The target is a RelE family toxin from a type II toxin-antitoxin system of Ferroplasma acidiphilum: MTFEIVLTNEAENFIKKCDKDIRNRILKSIRRLEDDPEIEKPLTSILTGLWSLRIVDYRAIYQIKNNKLTVVVIKIGHRKNVY

The starting binder is a nanobody: QVQLVESGGGLVQAGGSLRLSCAASGSTFGIERMGWYRQAPGKERELVAAITSGGSTNYADSVKGRFTISRDNAKNTVYLQMNSLKPEDTAVYYCNFLKLNEGFGFRIRVAYWGKGTPVTVSS

The site comprises a target strand (E4 to L7), the loop residue T8, and helical surface from N9 to K16 and from L27 to E34. The binder meets it mainly through CDR3, whose R109 and A111 form backbone hydrogen bonds with target L7. Numbering is sequential along each chain and follows no antibody scheme. All structures and outcomes here are computed predictions, untested by experiment.

The first step is F104I, and the binder bearing it is predicted to engage the target less tightly than the starting design. Binder F104 lies against target E12, I15, K16, R23 and L27, whereas the variant cannot be placed reliably. Isoleucine may be too small to span this patch.

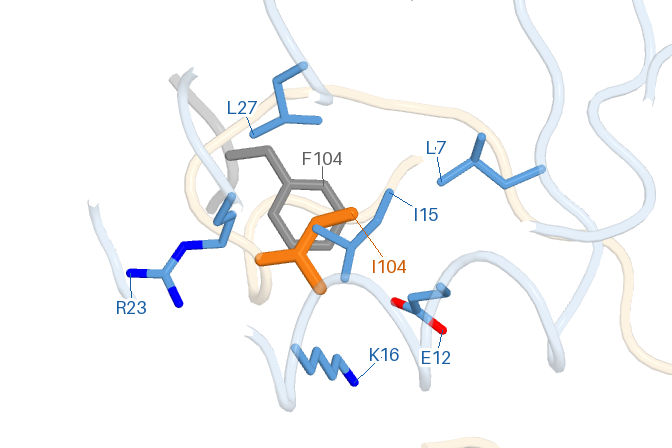
F104I is laid onto the earlier pose beside target L7, E12, I15, K16, R23 and L27, with the old side chain gray, the new one orange and target residues blue. Each close-up shows one of several predicted models, with close polar atoms joined by dashes; the discussion ignores those that don't recur across predictions.

N101W leaves the nanobody about as good a predicted binder as before. A hydrogen bond to target E12 gives way to packing against L7 and I15. Binder F106 gains target K28, but binder F104 loses E12, I15 and K16, suggesting that W101 and F104 compete for one surface. The starting sequence remains the working design.

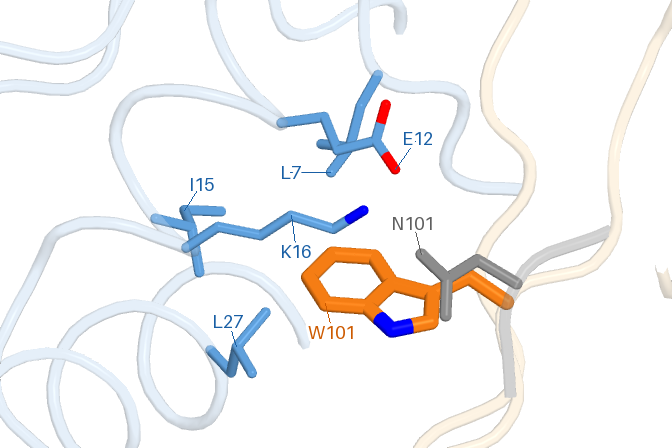
N101W is shown with target L7, E12, I15, K16 and L27.

With F106W and V110Y in place, the binder is predicted to underperform the working design. Originally F106 rests on target L27 and R31, and V110 on target L7 and E12. The variant has no dependable pose; either larger side chain could crowd the interface.

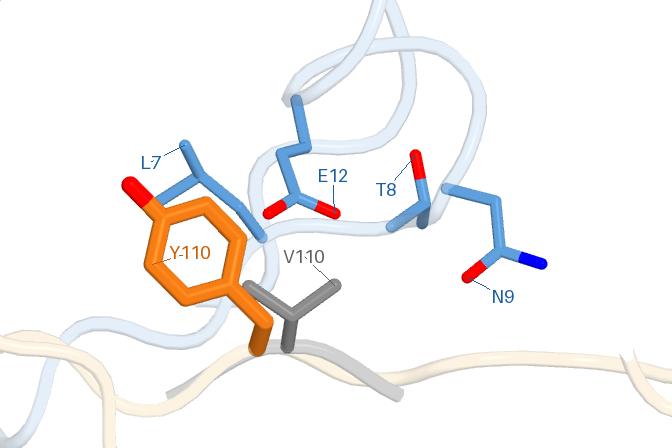
V110Y is shown with target L7, T8, N9 and E12.

The binder bearing F106Y and Y112E is expected to engage less tightly than the working design. Binder Y112 lies against target N9 and hydrogen-bonds to E12. The new contacts are uncertain, but glutamate could repel that acid, and a hydroxyl at position 106 may sit poorly near target L27.

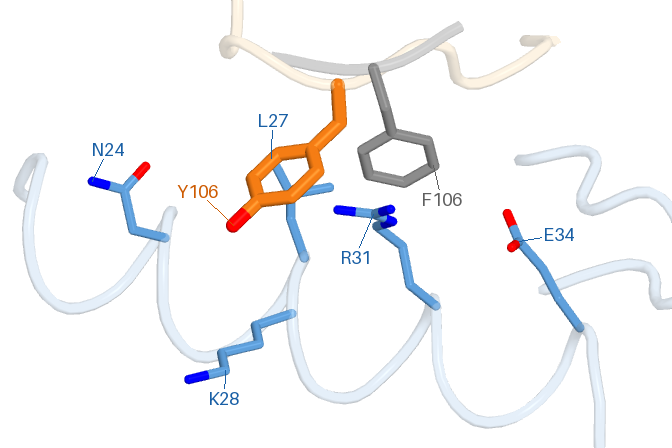
F106Y is shown with target N24, L27, K28, R31 and E34.

F106L and Y112W leave a weaker predicted binder, with no settled placement. Leucine removes the ring that meets target L27 and R31, while tryptophan lacks tyrosine's hydroxyl, a likely partner for target E12. Either loss could be responsible.

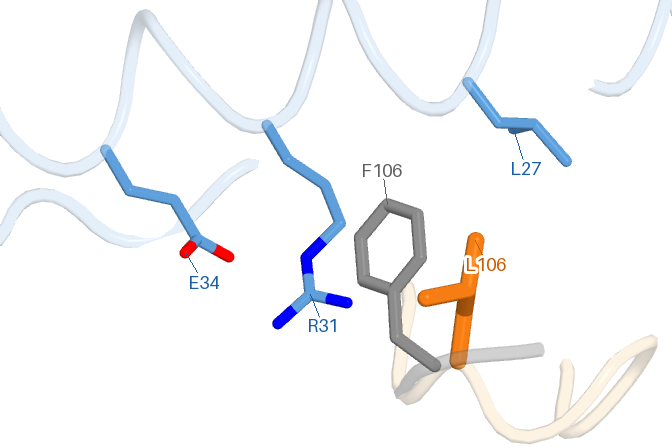
F106L is shown with target L27, R31 and E34.

With N101D and Y112R, the modelled binder underperforms the working design. Both original residues hydrogen-bond to target E12, and their replacements cannot be located with confidence. Aspartate may repel E12, and arginine, although complementary in charge, gives up the ring against target N9.

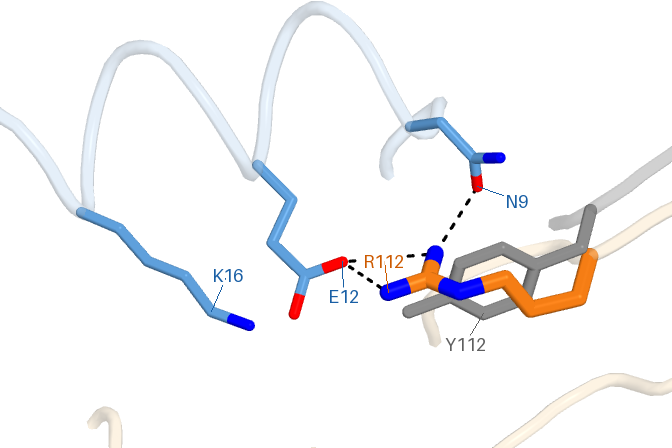
Y112R is shown with target N9, E12 and K16.

The binder bearing V110L is predicted to engage far less tightly than the working design. Valine fits against target L7 and E12, between the two binder residues that pair with the target strand. The variant's pose is unresolved, but so large a penalty for one added carbon suggests limited room, or a need for a β-branched residue that favors an extended backbone.

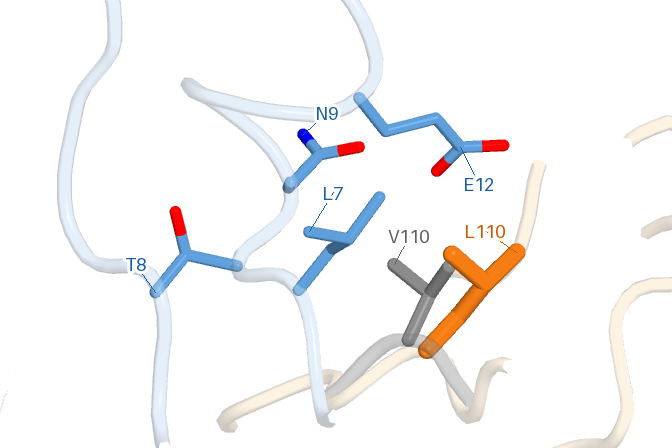
V110L is shown with target L7, T8, N9 and E12.

L98T with F104I leaves a much weaker predicted binder, again without a reliable pose. F104I is already unfavorable alone, and the further decline may reflect the shorter, polar threonine giving up the hydrophobic contact between binder L98 and target V6.

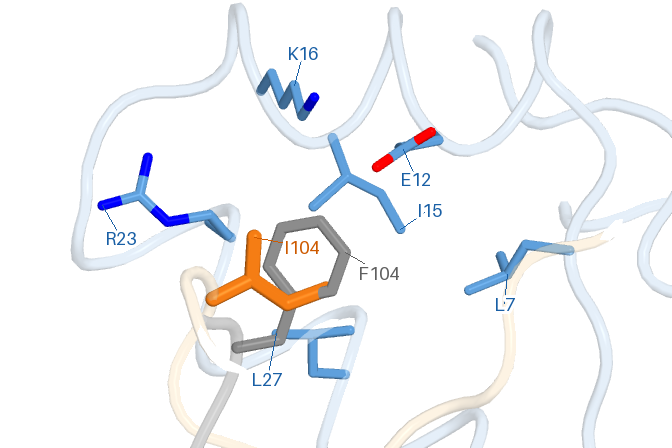
F104I is shown with target L7, E12, I15, K16, R23 and L27.

With V110T in place, the binder is predicted to outperform the working design. Threonine gives up valine's packing against target L7, but stays against E12 and adds a hydrogen bond to it. Binder F106 gains target E34, while binder F104 loses target R23. The benefit plausibly comes from offering the carboxylate a hydroxyl while preserving valine's compact, branched shape. V110T enters the working design.

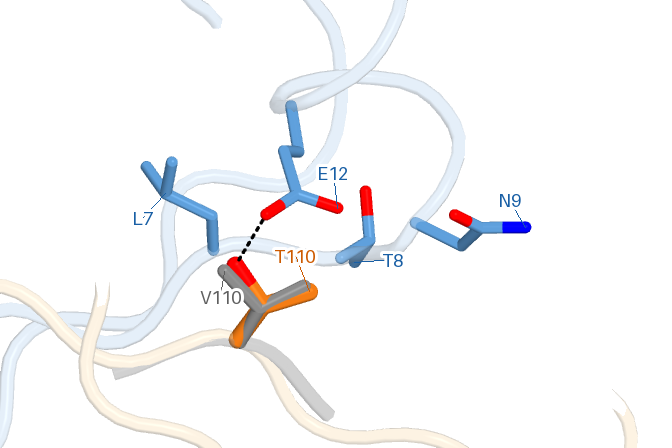
V110T is shown with target L7, T8, N9 and E12.

The binder bearing N101R and Y112I is expected to engage far less tightly than this new working design. No trustworthy pose emerges. Isoleucine cannot reproduce the hydrogen bond from binder Y112 to target E12, and arginine at 101 could approach the like charge of target K16, but the two effects are not separated.

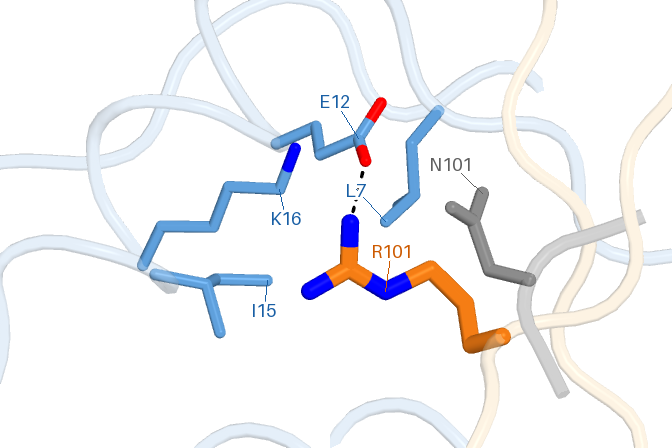
N101R is shown with target L7, E12, I15 and K16.

R109Y and A111L together leave a stronger predicted binder. Position 109 exchanges a salt bridge with target E4 for packing against it, and keeps its backbone hydrogen bonds to target I5 and L7. Binder L111 retains the backbone bond to L7, and binder L98 regains contact with target V6. The more hydrophobic side chains may help shield the paired strands, although neither can be credited alone. Both are carried forward.

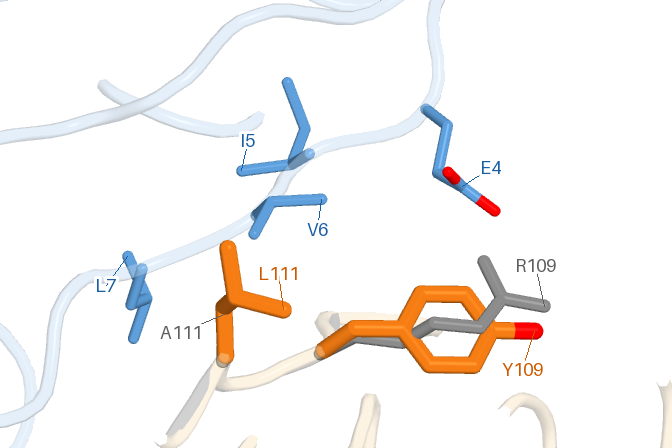
R109Y and A111L are shown with target E4, I5, V6 and L7.

With T52S and G54D in CDR2, the modelled binder roughly matches the working design. Neither position holds a steady target contact before or after. A salt bridge that the working design makes between binder R33 and target E4 disappears at no evident net cost. The mutations are not kept.

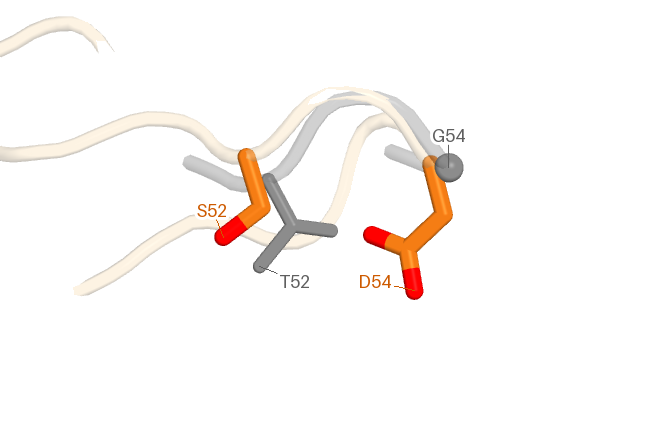
T52S and G54D are shown, with no target residue near enough to draw.

The binder bearing I108E and T110Y is predicted to engage far less tightly than the working design, and its placement is uncertain. Binder I108 covers target I5 and L7, a hydrophobic surface probably ill suited to a carboxylate. Tyrosine replaces the small threonine bonded to target E12, consistent with the earlier signs that position 110 tolerates little bulk.

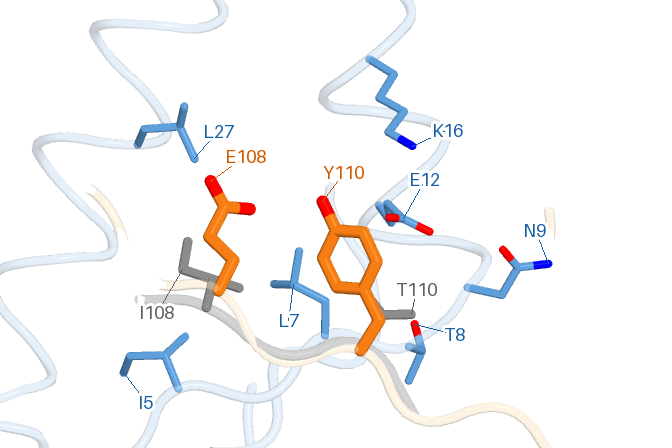
I108E and T110Y are laid onto the earlier pose beside target I5, L7, T8, N9, E12, K16 and L27.

N101R and Y112G leave a weaker predicted binder. Where N101 only grazes the target, R101 hydrogen-bonds to target N9 and forms a salt bridge with E12, but lies near the positive K16. Glycine loses the tyrosine's contacts with N9 and E12. The pose shifts: binder F104, G105 and F106 gain target R23, R31 and I5, respectively, while binder R33, L98 and F106 lose target E4, V6 and E34. The new interactions apparently do not repay the losses.

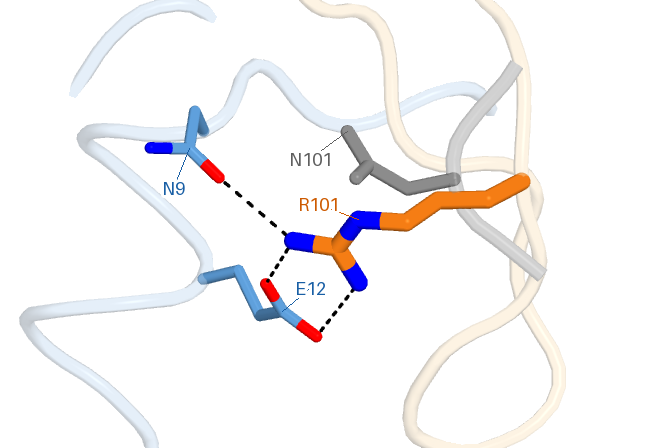
N101R is shown with target N9 and E12, with the old binder laid onto the new pose.

With F29D and Y109R, the binder is predicted to underperform the working design by a wide margin. Arginine restores its salt bridge with target E4 in place of tyrosine's packing and keeps the backbone bonds, while binder R33 loses its own bridge to E4. Position 29 has no steady target contact in either form. These contacts hardly explain so large a decline; aspartate might also disturb the conformation of CDR1.

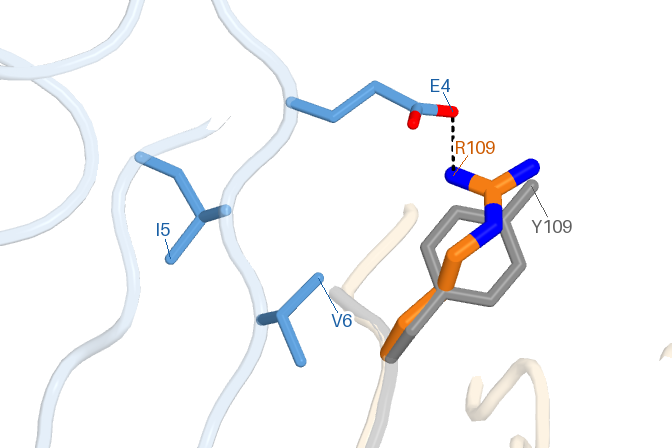
Y109R is shown with target E4, I5 and V6.

The binder bearing E32D and R107K is predicted to engage more tightly than the working design. Position 32 makes no lasting target contact before or after, and K107 only brushes target I5 and E34, where arginine brushes E34. Both mutations conserve charge, and the contacts do not explain the gain. Both are kept.

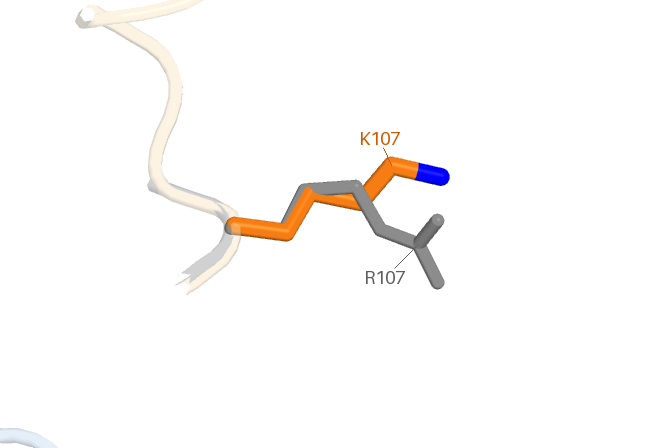
R107K is shown, with no target residue near enough to draw.

The best design thus carries E32D, R107K, R109Y, V110T and A111L. Its interface is modelled with confidence, and it is predicted to bind far better than the starting nanobody.

Its sequence is: QVQLVESGGGLVQAGGSLRLSCAASGSTFGIDRMGWYRQAPGKERELVAAITSGGSTNYADSVKGRFTISRDNAKNTVYLQMNSLKPEDTAVYYCNFLKLNEGFGFKIYTLYWGKGTPVTVSS

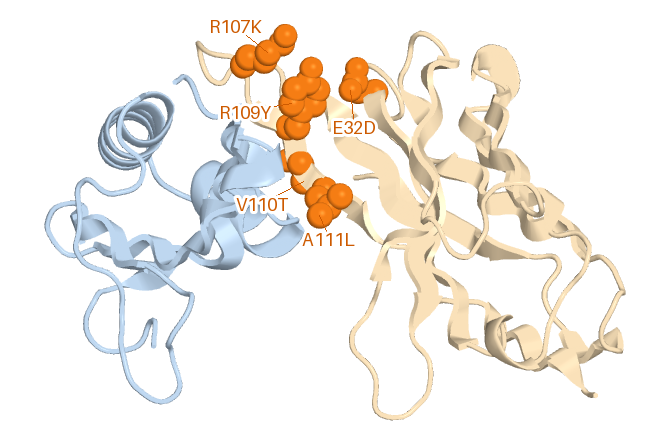
The final complex is shown with the target pale blue, the binder pale orange and the side chains that differ from the start as orange spheres.

Against this target, the predictions favor a CDR3 that pairs with the target strand through the backbone of binder positions 109 and 111, with hydrophobic residues at 98 and 108 covering target I5 to L7. They favor phenylalanine at binder 104 and 106 against the helices, and two hydrogen-bond donors for target E12: a small, β-branched threonine at 110 and tyrosine at 112. Binder Y109 with L111 is favored as a pair, as is D32 with K107.

The clearest things to avoid, each isolated by a single mutation, are isoleucine at binder 104 and leucine at 110. Combined mutations argue more tentatively against tyrosine at 110, threonine at 98, an acid at 108, and replacement of F106 or Y112.